# Fitting a nanobody to a hydrophobic patch and its charged neighbours

A surface that mixes oily and charged groups poses two problems: a binder must cover the nonpolar side chains, and it must give polar groups partners to replace the water they lose. This site on a pyridoxamine 5'-phosphate oxidase N-terminal domain-containing protein from Acidobacteriota posed both, with tryptophan, phenylalanine and leucine alongside lysine and arginine.

Target sequence: MSNPMPPEIHGQKYICLTTFRKSGAGVSTPVWFGEDAGKVYVMTRSDSGKYKRLRNNPQVQIAACTIRGKIKGPQFPATVRILPSEDWLHAKQTIHRKYWLARVPFLWSKNNVYLEIVVRDTQTS

The binder was a 118-residue nanobody (VHH), starting from this sequence: QLQLVESGGGLVQAGGSLRLSCTASGSAYVMGWFRQGPGKEREFVASLSVSTGNTYYADSVKGRFTISRDNAKNTLYLQMNSLKSEDTAVYYCAAVPEIRDYAAEDHWGKGTRVTVSS

Predicted complex (target, then binder):
């Protein structure tokens, strides 16, 4: 199944990633993202609230946004895979080539993890 | 909002030295220098954490360039020594006022031109 990157996400500087509490309440955060082959890559901390929520529920929504979280386009339902460490290099490279600050090592903790996000295909027939 | 003004560019002979300055109009968390040579993509040169003083350099300039900051003047410096023709570029100051859980907005100056003659 081919899931091309929505044009509303492709090339954007930020996405707003909405993760869900067990109650169903959404929590939205602007994040940097890399992209490759229709997939979105995000770096986060393993001690973050978004990581904890994703371990419980990998179903999310993404939308283009400003750094302040102002939504700039449609919401897309998507599924997150928390990447095992052998897949981190590729994800990291997609982010580092896009954001210079991500390459500055003294700014980031050692407990980084990487997420792979794929927009869910709502047409199957 | 956050304004960055570079100065100190000019023409210098290979082997010479030049110091660039960048004055910020407001608070920054991280500041840095980038450059773009003719027909090339913009590349990272050096960065500095305002709060800790930690620095990080691109391999191509390590040992020749020194990034520093005057906290009282809110001014970032790049001391460039042992200049080579490949250092010819427009040098841009960048600053980040805050970082939010692996997202940040960067601000850029207009750049200052450095030409290294052989």
């Amino acid at each position: 199944m081919s899931n091309p990157m929505p044009p509303e996400i492709h090339g954007q500087k930020y996405i707003c990633l909405t993760t869900f509490r067990k109650s169903g309440a959404g929590v939205s955060t602007p994040v940097w993202f890399g992209e490759d082959a229709g997939k979105v890559y995000v770096m986060t901390r393993s001690d973050s609230g978004k990581y904890k929520r994703l371990r419980n529920n990998p179903q999310v929504q993404i939308a283009a946004c400003t750094i302040r979280g102002k939504i700039k386009g449609p919401q897309f339902p998507a599924t997150v895979r928390i990447l095992p460490s052998e897949d981190w290099l590729h994800a990291k490279q997609t982010i580092h080539r896009k954001y210079w600050l991500a390459r500055v090592p003294f700014l980031w903790s050692k407990n980084n993890v990487y997420l792979e996000i794929v927009v869910r295909d709502t047409q199957t027939s | 909002q956050l304004q960055l003004v570079e100065s100190g560019g000019g023409l210098v002979q290979a082997g010479g030295s030049l110091r660039l300055s960048c004055t910020a109009s407001g608070s920054a968390y991280v500041m840095g220098w980038f450059r773009q040579g003719p027909g090339k993509e913009r590349e990272f040169v050096a960065s500095l954490s305002v709060s800790t003083g930690n620095t990080y350099y691109a391999d191509s300039v390590k040992g020749r360039f020194t990034i520093s900051r005057d906290n009282a003047k809110n001014t970032l410096y790049l001391q460039m020594n042992s200049l080579k023709s490949e250092d010819t570029a427009v040098y841009y100051c960048a600053a980040v006022p805050e970082i939010r859980d692996y997202a940040a907005e960067d601000h850029w100056g207009k750049g200052t031109r450095v030409t290294v003659s052989s």

All structures and changes in binding described here were computed, not measured. Residues are numbered sequentially along each chain, without an antibody numbering scheme. Each design made one substitution in the nanobody and was compared with the parent sequence, meaning the best variant up to that point.

1. Proline in place of Tyr102 was predicted to be strongly deleterious. The tyrosine had made a backbone-to-backbone hydrogen bond with target Trp32, while lying against the target's Met43, Thr44, Arg45 and Trp108 and hydrogen bonding to its Asn112. The variant could not be placed reliably on the target. Proline lacks an amide hydrogen and restricts the chain's shape, so it may have disrupted the backbone pairing. Tyr102 stayed.

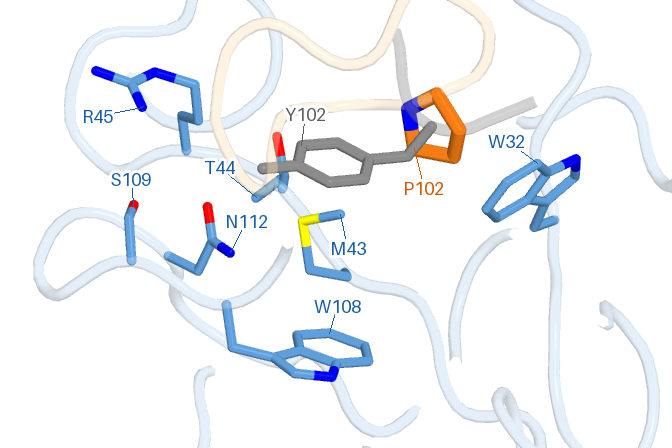
Proline (orange) in place of nanobody Tyr102 (gray), with target residues including Trp32, Met43, Arg45 and Asn112 in blue. Throughout, dashed lines are the polar contacts of just the one model drawn; the text counts only contacts that most of the models share.

2. Isoleucine in place of Asn54 was predicted to be neutral. Both side chains rested against target Phe106. A nonpolar group might seem a better partner for an aromatic ring, but this one reached no additional residue and was not kept.

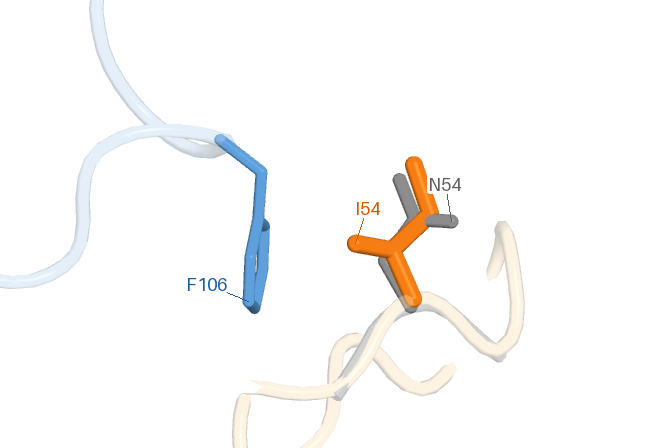
Isoleucine in place of nanobody Asn54, beside target Phe106.

3. Proline in place of Ala103 was expected to reduce affinity. The alanine had nestled against target Tyr14, Val31 and Trp32, whereas the proline design gave no dependable complex. A methyl group probably suited this spot better than a ring that adds bulk and constrains the backbone, and alanine remained.

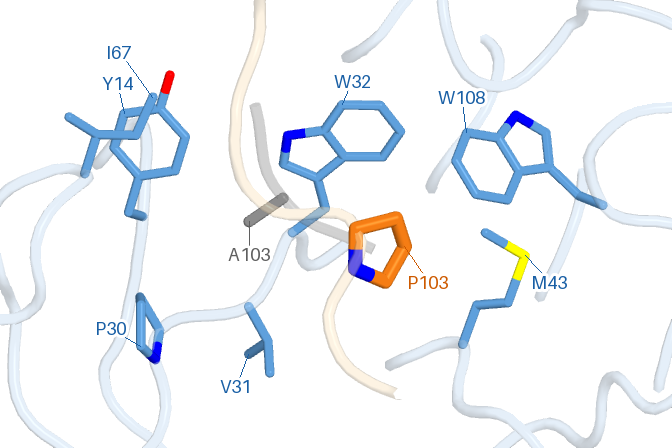
Proline in place of nanobody Ala103, with target residues including Tyr14, Val31 and Trp32.

4. Tryptophan in place of Glu105 was predicted to impair binding severely. The glutamate had touched target Ile67, and with tryptophan the bound arrangement became uncertain. Although isoleucine is a hydrophobic neighbour, there may have been no room for a rigid indole, and losing a negative charge at a basic site may also have mattered. The parent sequence stood.

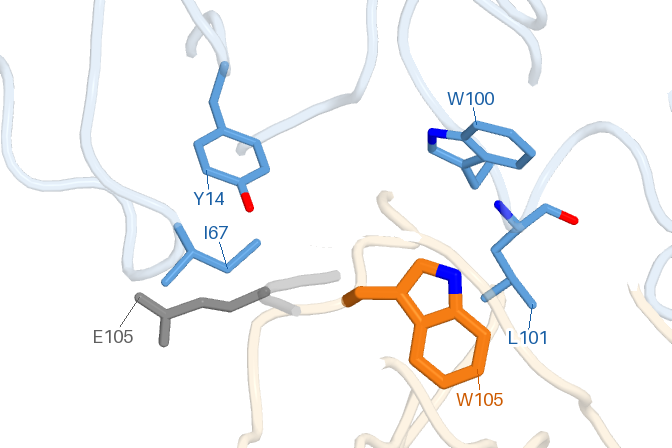
Tryptophan in place of nanobody Glu105, with target Tyr14, Ile67, Trp100 and Leu101.

5. Glycine in place of Tyr102 was predicted to be beneficial. The backbone hydrogen bond to target Trp32 survived, while the tyrosine's other contacts disappeared. Elsewhere, nanobody Phe34 reached target Leu101, nanobody Arg42 met target Trp100, and nanobody Phe44 moved from Trp100 to target Val104. The nanobody's Val30 and Ser49 lost touch with target Leu101 and Phe106, respectively. Glycine's flexibility may have let the interface settle differently around the backbone pairing, though the contacts alone did not explain the gain. This design became the parent sequence.

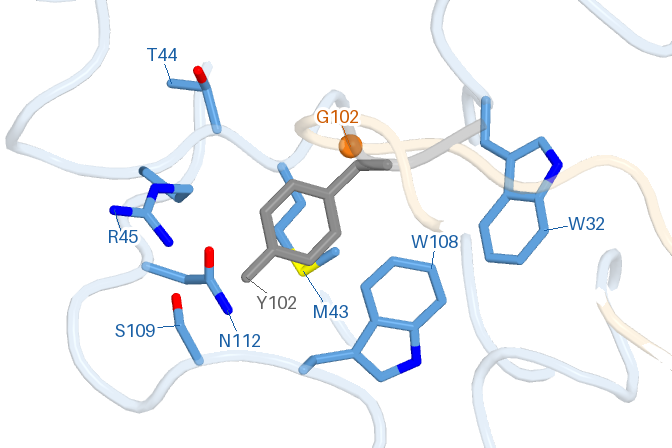
Glycine in place of nanobody Tyr102, with target residues including Trp32, Met43, Thr44 and Arg45.

6. With threonine in place of Ala28, affinity was expected to stay about the same. Neither residue made a persistent contact with the target, so the added hydroxyl and methyl groups apparently had nothing to engage. Alanine was retained.

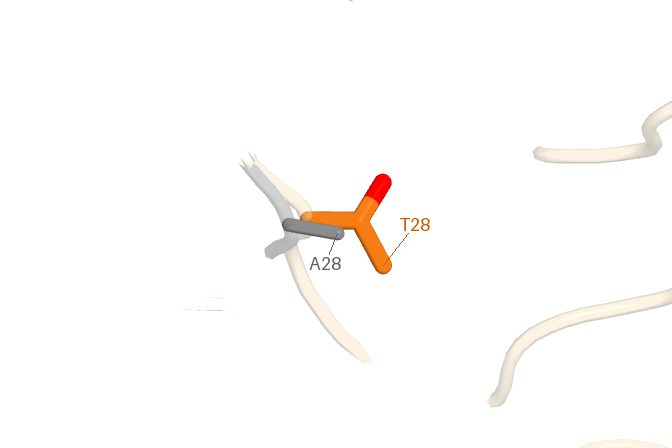
Threonine in place of nanobody Ala28, with no target residue near enough to show.

7. Tryptophan in place of Glu105, now alongside Gly102, was predicted to be strongly deleterious. Glutamate still lay against target Ile67 in the parent sequence, and the variant again lacked a trustworthy bound structure. The same result in both backgrounds suggested a problem with the substitution itself, which was dropped.

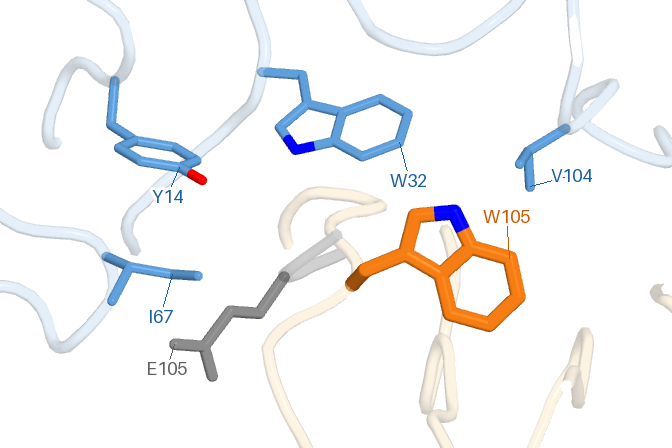
Tryptophan in place of nanobody Glu105, with target Tyr14, Trp32, Ile67 and Val104.

8. Tryptophan in place of Tyr56 was predicted to be neutral. In the parent sequence, the tyrosine leaned on target Phe106; the larger ring covered target Pro105 as well. Touching another residue did not translate into better modelled binding, so tyrosine stayed.

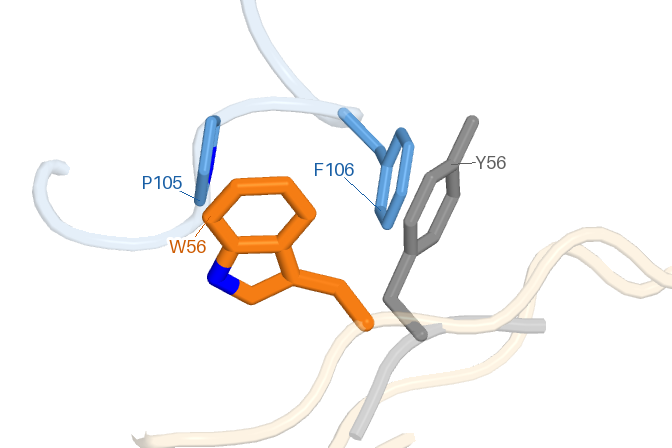
Tryptophan in place of nanobody Tyr56, beside target Pro105 and Phe106.

9. Methionine in place of Tyr56 was expected to leave affinity essentially unchanged. It also added target Pro105 to the Phe106 contact, while nanobody Phe34 and Phe44 parted from target Leu101 and Val104, respectively. The position seemed to accept various large side chains with nonpolar surface, aromatic or otherwise. The substitution was not carried forward.

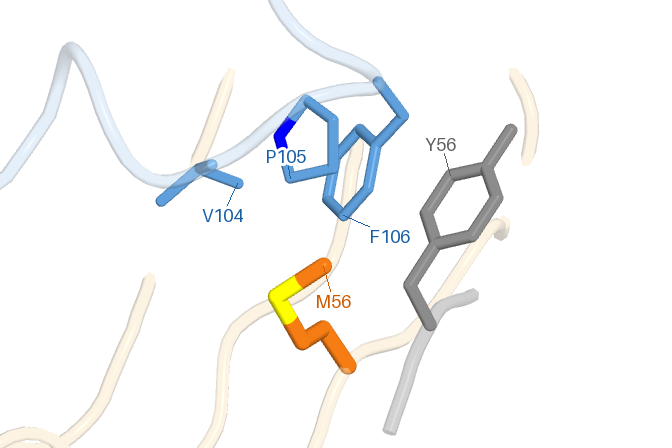
Methionine in place of nanobody Tyr56, with target Val104, Pro105 and Phe106.

10. Methionine in place of Val30 was predicted to improve binding. Valine had reached only target Leu107, but methionine spanned both Leu107 and Phe106. The nanobody's Glu41, Phe44 and Ala103 also picked up contacts with target Trp100, Phe106 and Tyr14, respectively. A longer, flexible nonpolar chain probably followed this hydrophobic surface more closely than short, branched valine could. Met30 joined Gly102 in the parent sequence.

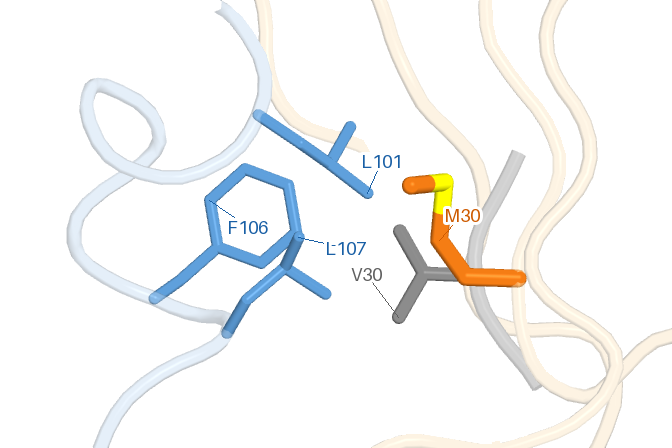
Methionine in place of nanobody Val30, with target Leu101, Phe106 and Leu107.

11. Glutamine in place of Glu98 was predicted to be neutral. The glutamate had formed a salt bridge with target Arg68, and its uncharged counterpart found no lasting partner. An ion pair can contribute little overall when its attraction only just repays the cost of shedding water, which may have been the case here. Glu98 was kept.

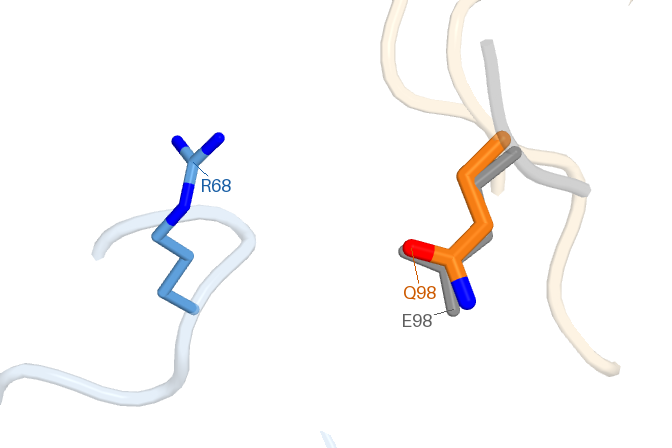
Glutamine in place of nanobody Glu98, beside target Arg68.

12. Threonine in place of Ile99 was expected to reduce affinity sharply. Isoleucine had sat against the target's Leu107 and Trp108, and no convincing complex emerged without it. Threonine is similarly branched but shorter and polar, so it probably removed useful packing while bringing a hydroxyl into oily surroundings. Isoleucine remained.

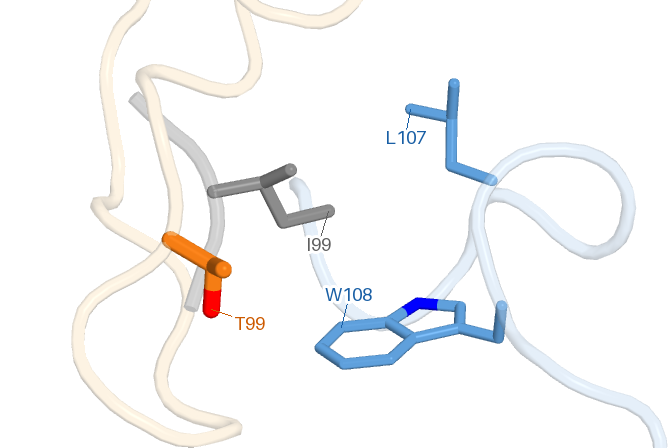
Threonine in place of nanobody Ile99, with target Leu107 and Trp108.

13. Phenylalanine in place of Ser47 was expected to enhance affinity. Serine had touched target Phe106, and the ring kept that contact while extending to target Leu101. It plausibly filled space between two hydrophobic residues that a small polar side chain covered poorly. Phe47 entered the parent sequence with Met30 and Gly102.

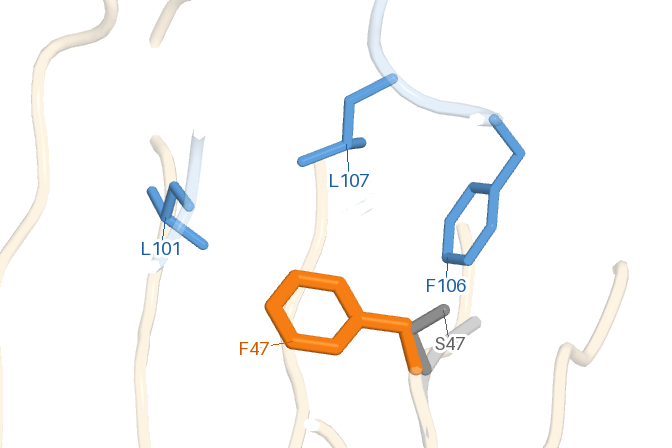
Phenylalanine in place of nanobody Ser47, with target Leu101, Phe106 and Leu107.

14. Arginine in place of Thr52 was predicted to be neutral. Threonine had no consistent partner on the target, and arginine found none despite its reach and charge. The parent sequence was unchanged.

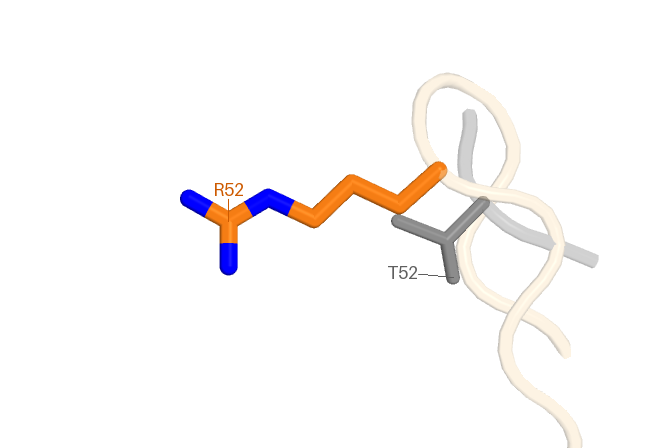
Arginine in place of nanobody Thr52, with no target residue close enough to draw.

15. Leucine in place of Gly102 was predicted to impair binding greatly. Glycine had supplied the backbone hydrogen bond to target Trp32, while the leucine design had no well-defined binding mode. Size alone could not account for this, since the larger tyrosine had supported the same bond. Leucine's branched shape may have fitted where a flat ring had lain only by distorting the loop. Glycine stayed.

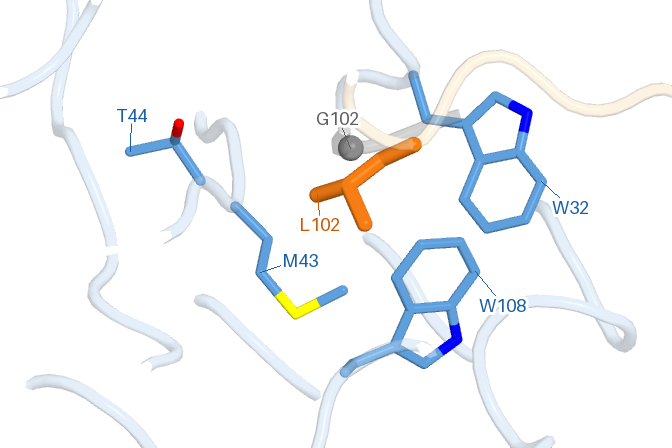
Leucine in place of nanobody Gly102, with target Trp32, Met43, Thr44 and Trp108.

The best design of the series carried methionine in place of Val30, phenylalanine in place of Ser47 and glycine in place of Tyr102. It was predicted to bind far better than the starting nanobody, and its interface was modelled with confidence.

Final sequence: QLQLVESGGGLVQAGGSLRLSCTASGSAYMMGWFRQGPGKEREFVAFLSVSTGNTYYADSVKGRFTISRDNAKNTLYLQMNSLKSEDTAVYYCAAVPEIRDGAAEDHWGKGTRVTVSS

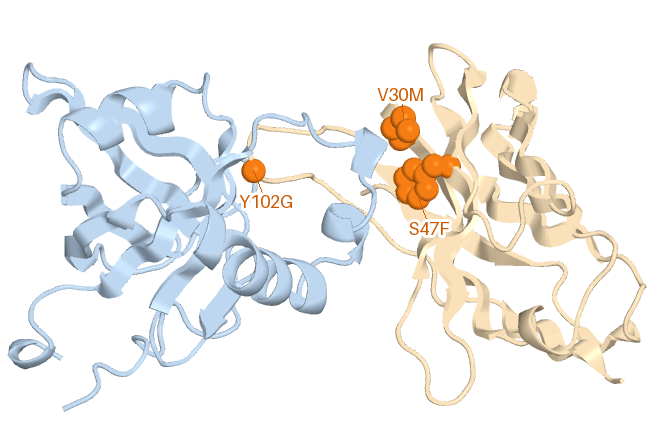
The whole final complex, with the target in pale blue, the nanobody in pale orange and the substitutions at positions 30, 47 and 102 as orange spheres.

Overall, the predictions favored broad nonpolar coverage of the target's Leu101, Phe106 and Leu107. On the nanobody, that meant a long, flexible side chain at position 30, an aromatic ring at 47 and hydrophobic isoleucine at 99, supported by Phe34, Phe44 and Val96. The nonpolar substitutions tried at nanobody positions 54 and 56 brought no predicted gain, nor did changes at 28 and 52, away from the interface.

They also favored a closely fitted loop against target Tyr14 and Trp32, with nanobody Gly102 pairing through its backbone and a small side chain at 103. Acidic residues matched the target's positive charges: nanobody Asp101 paired with target Lys50, nanobody Asp106 with target Lys13, and nanobody Glu98 and Glu105 with target Arg68, although the charge at 98 appeared dispensable.

The nanobody substitutions to avoid were proline at 102 or 103, leucine at 102, threonine at 99 and tryptophan at 105. By these predictions, the target wanted added hydrophobic reach around its Phe106, and small residues with an intact backbone hydrogen bond beside its Trp32.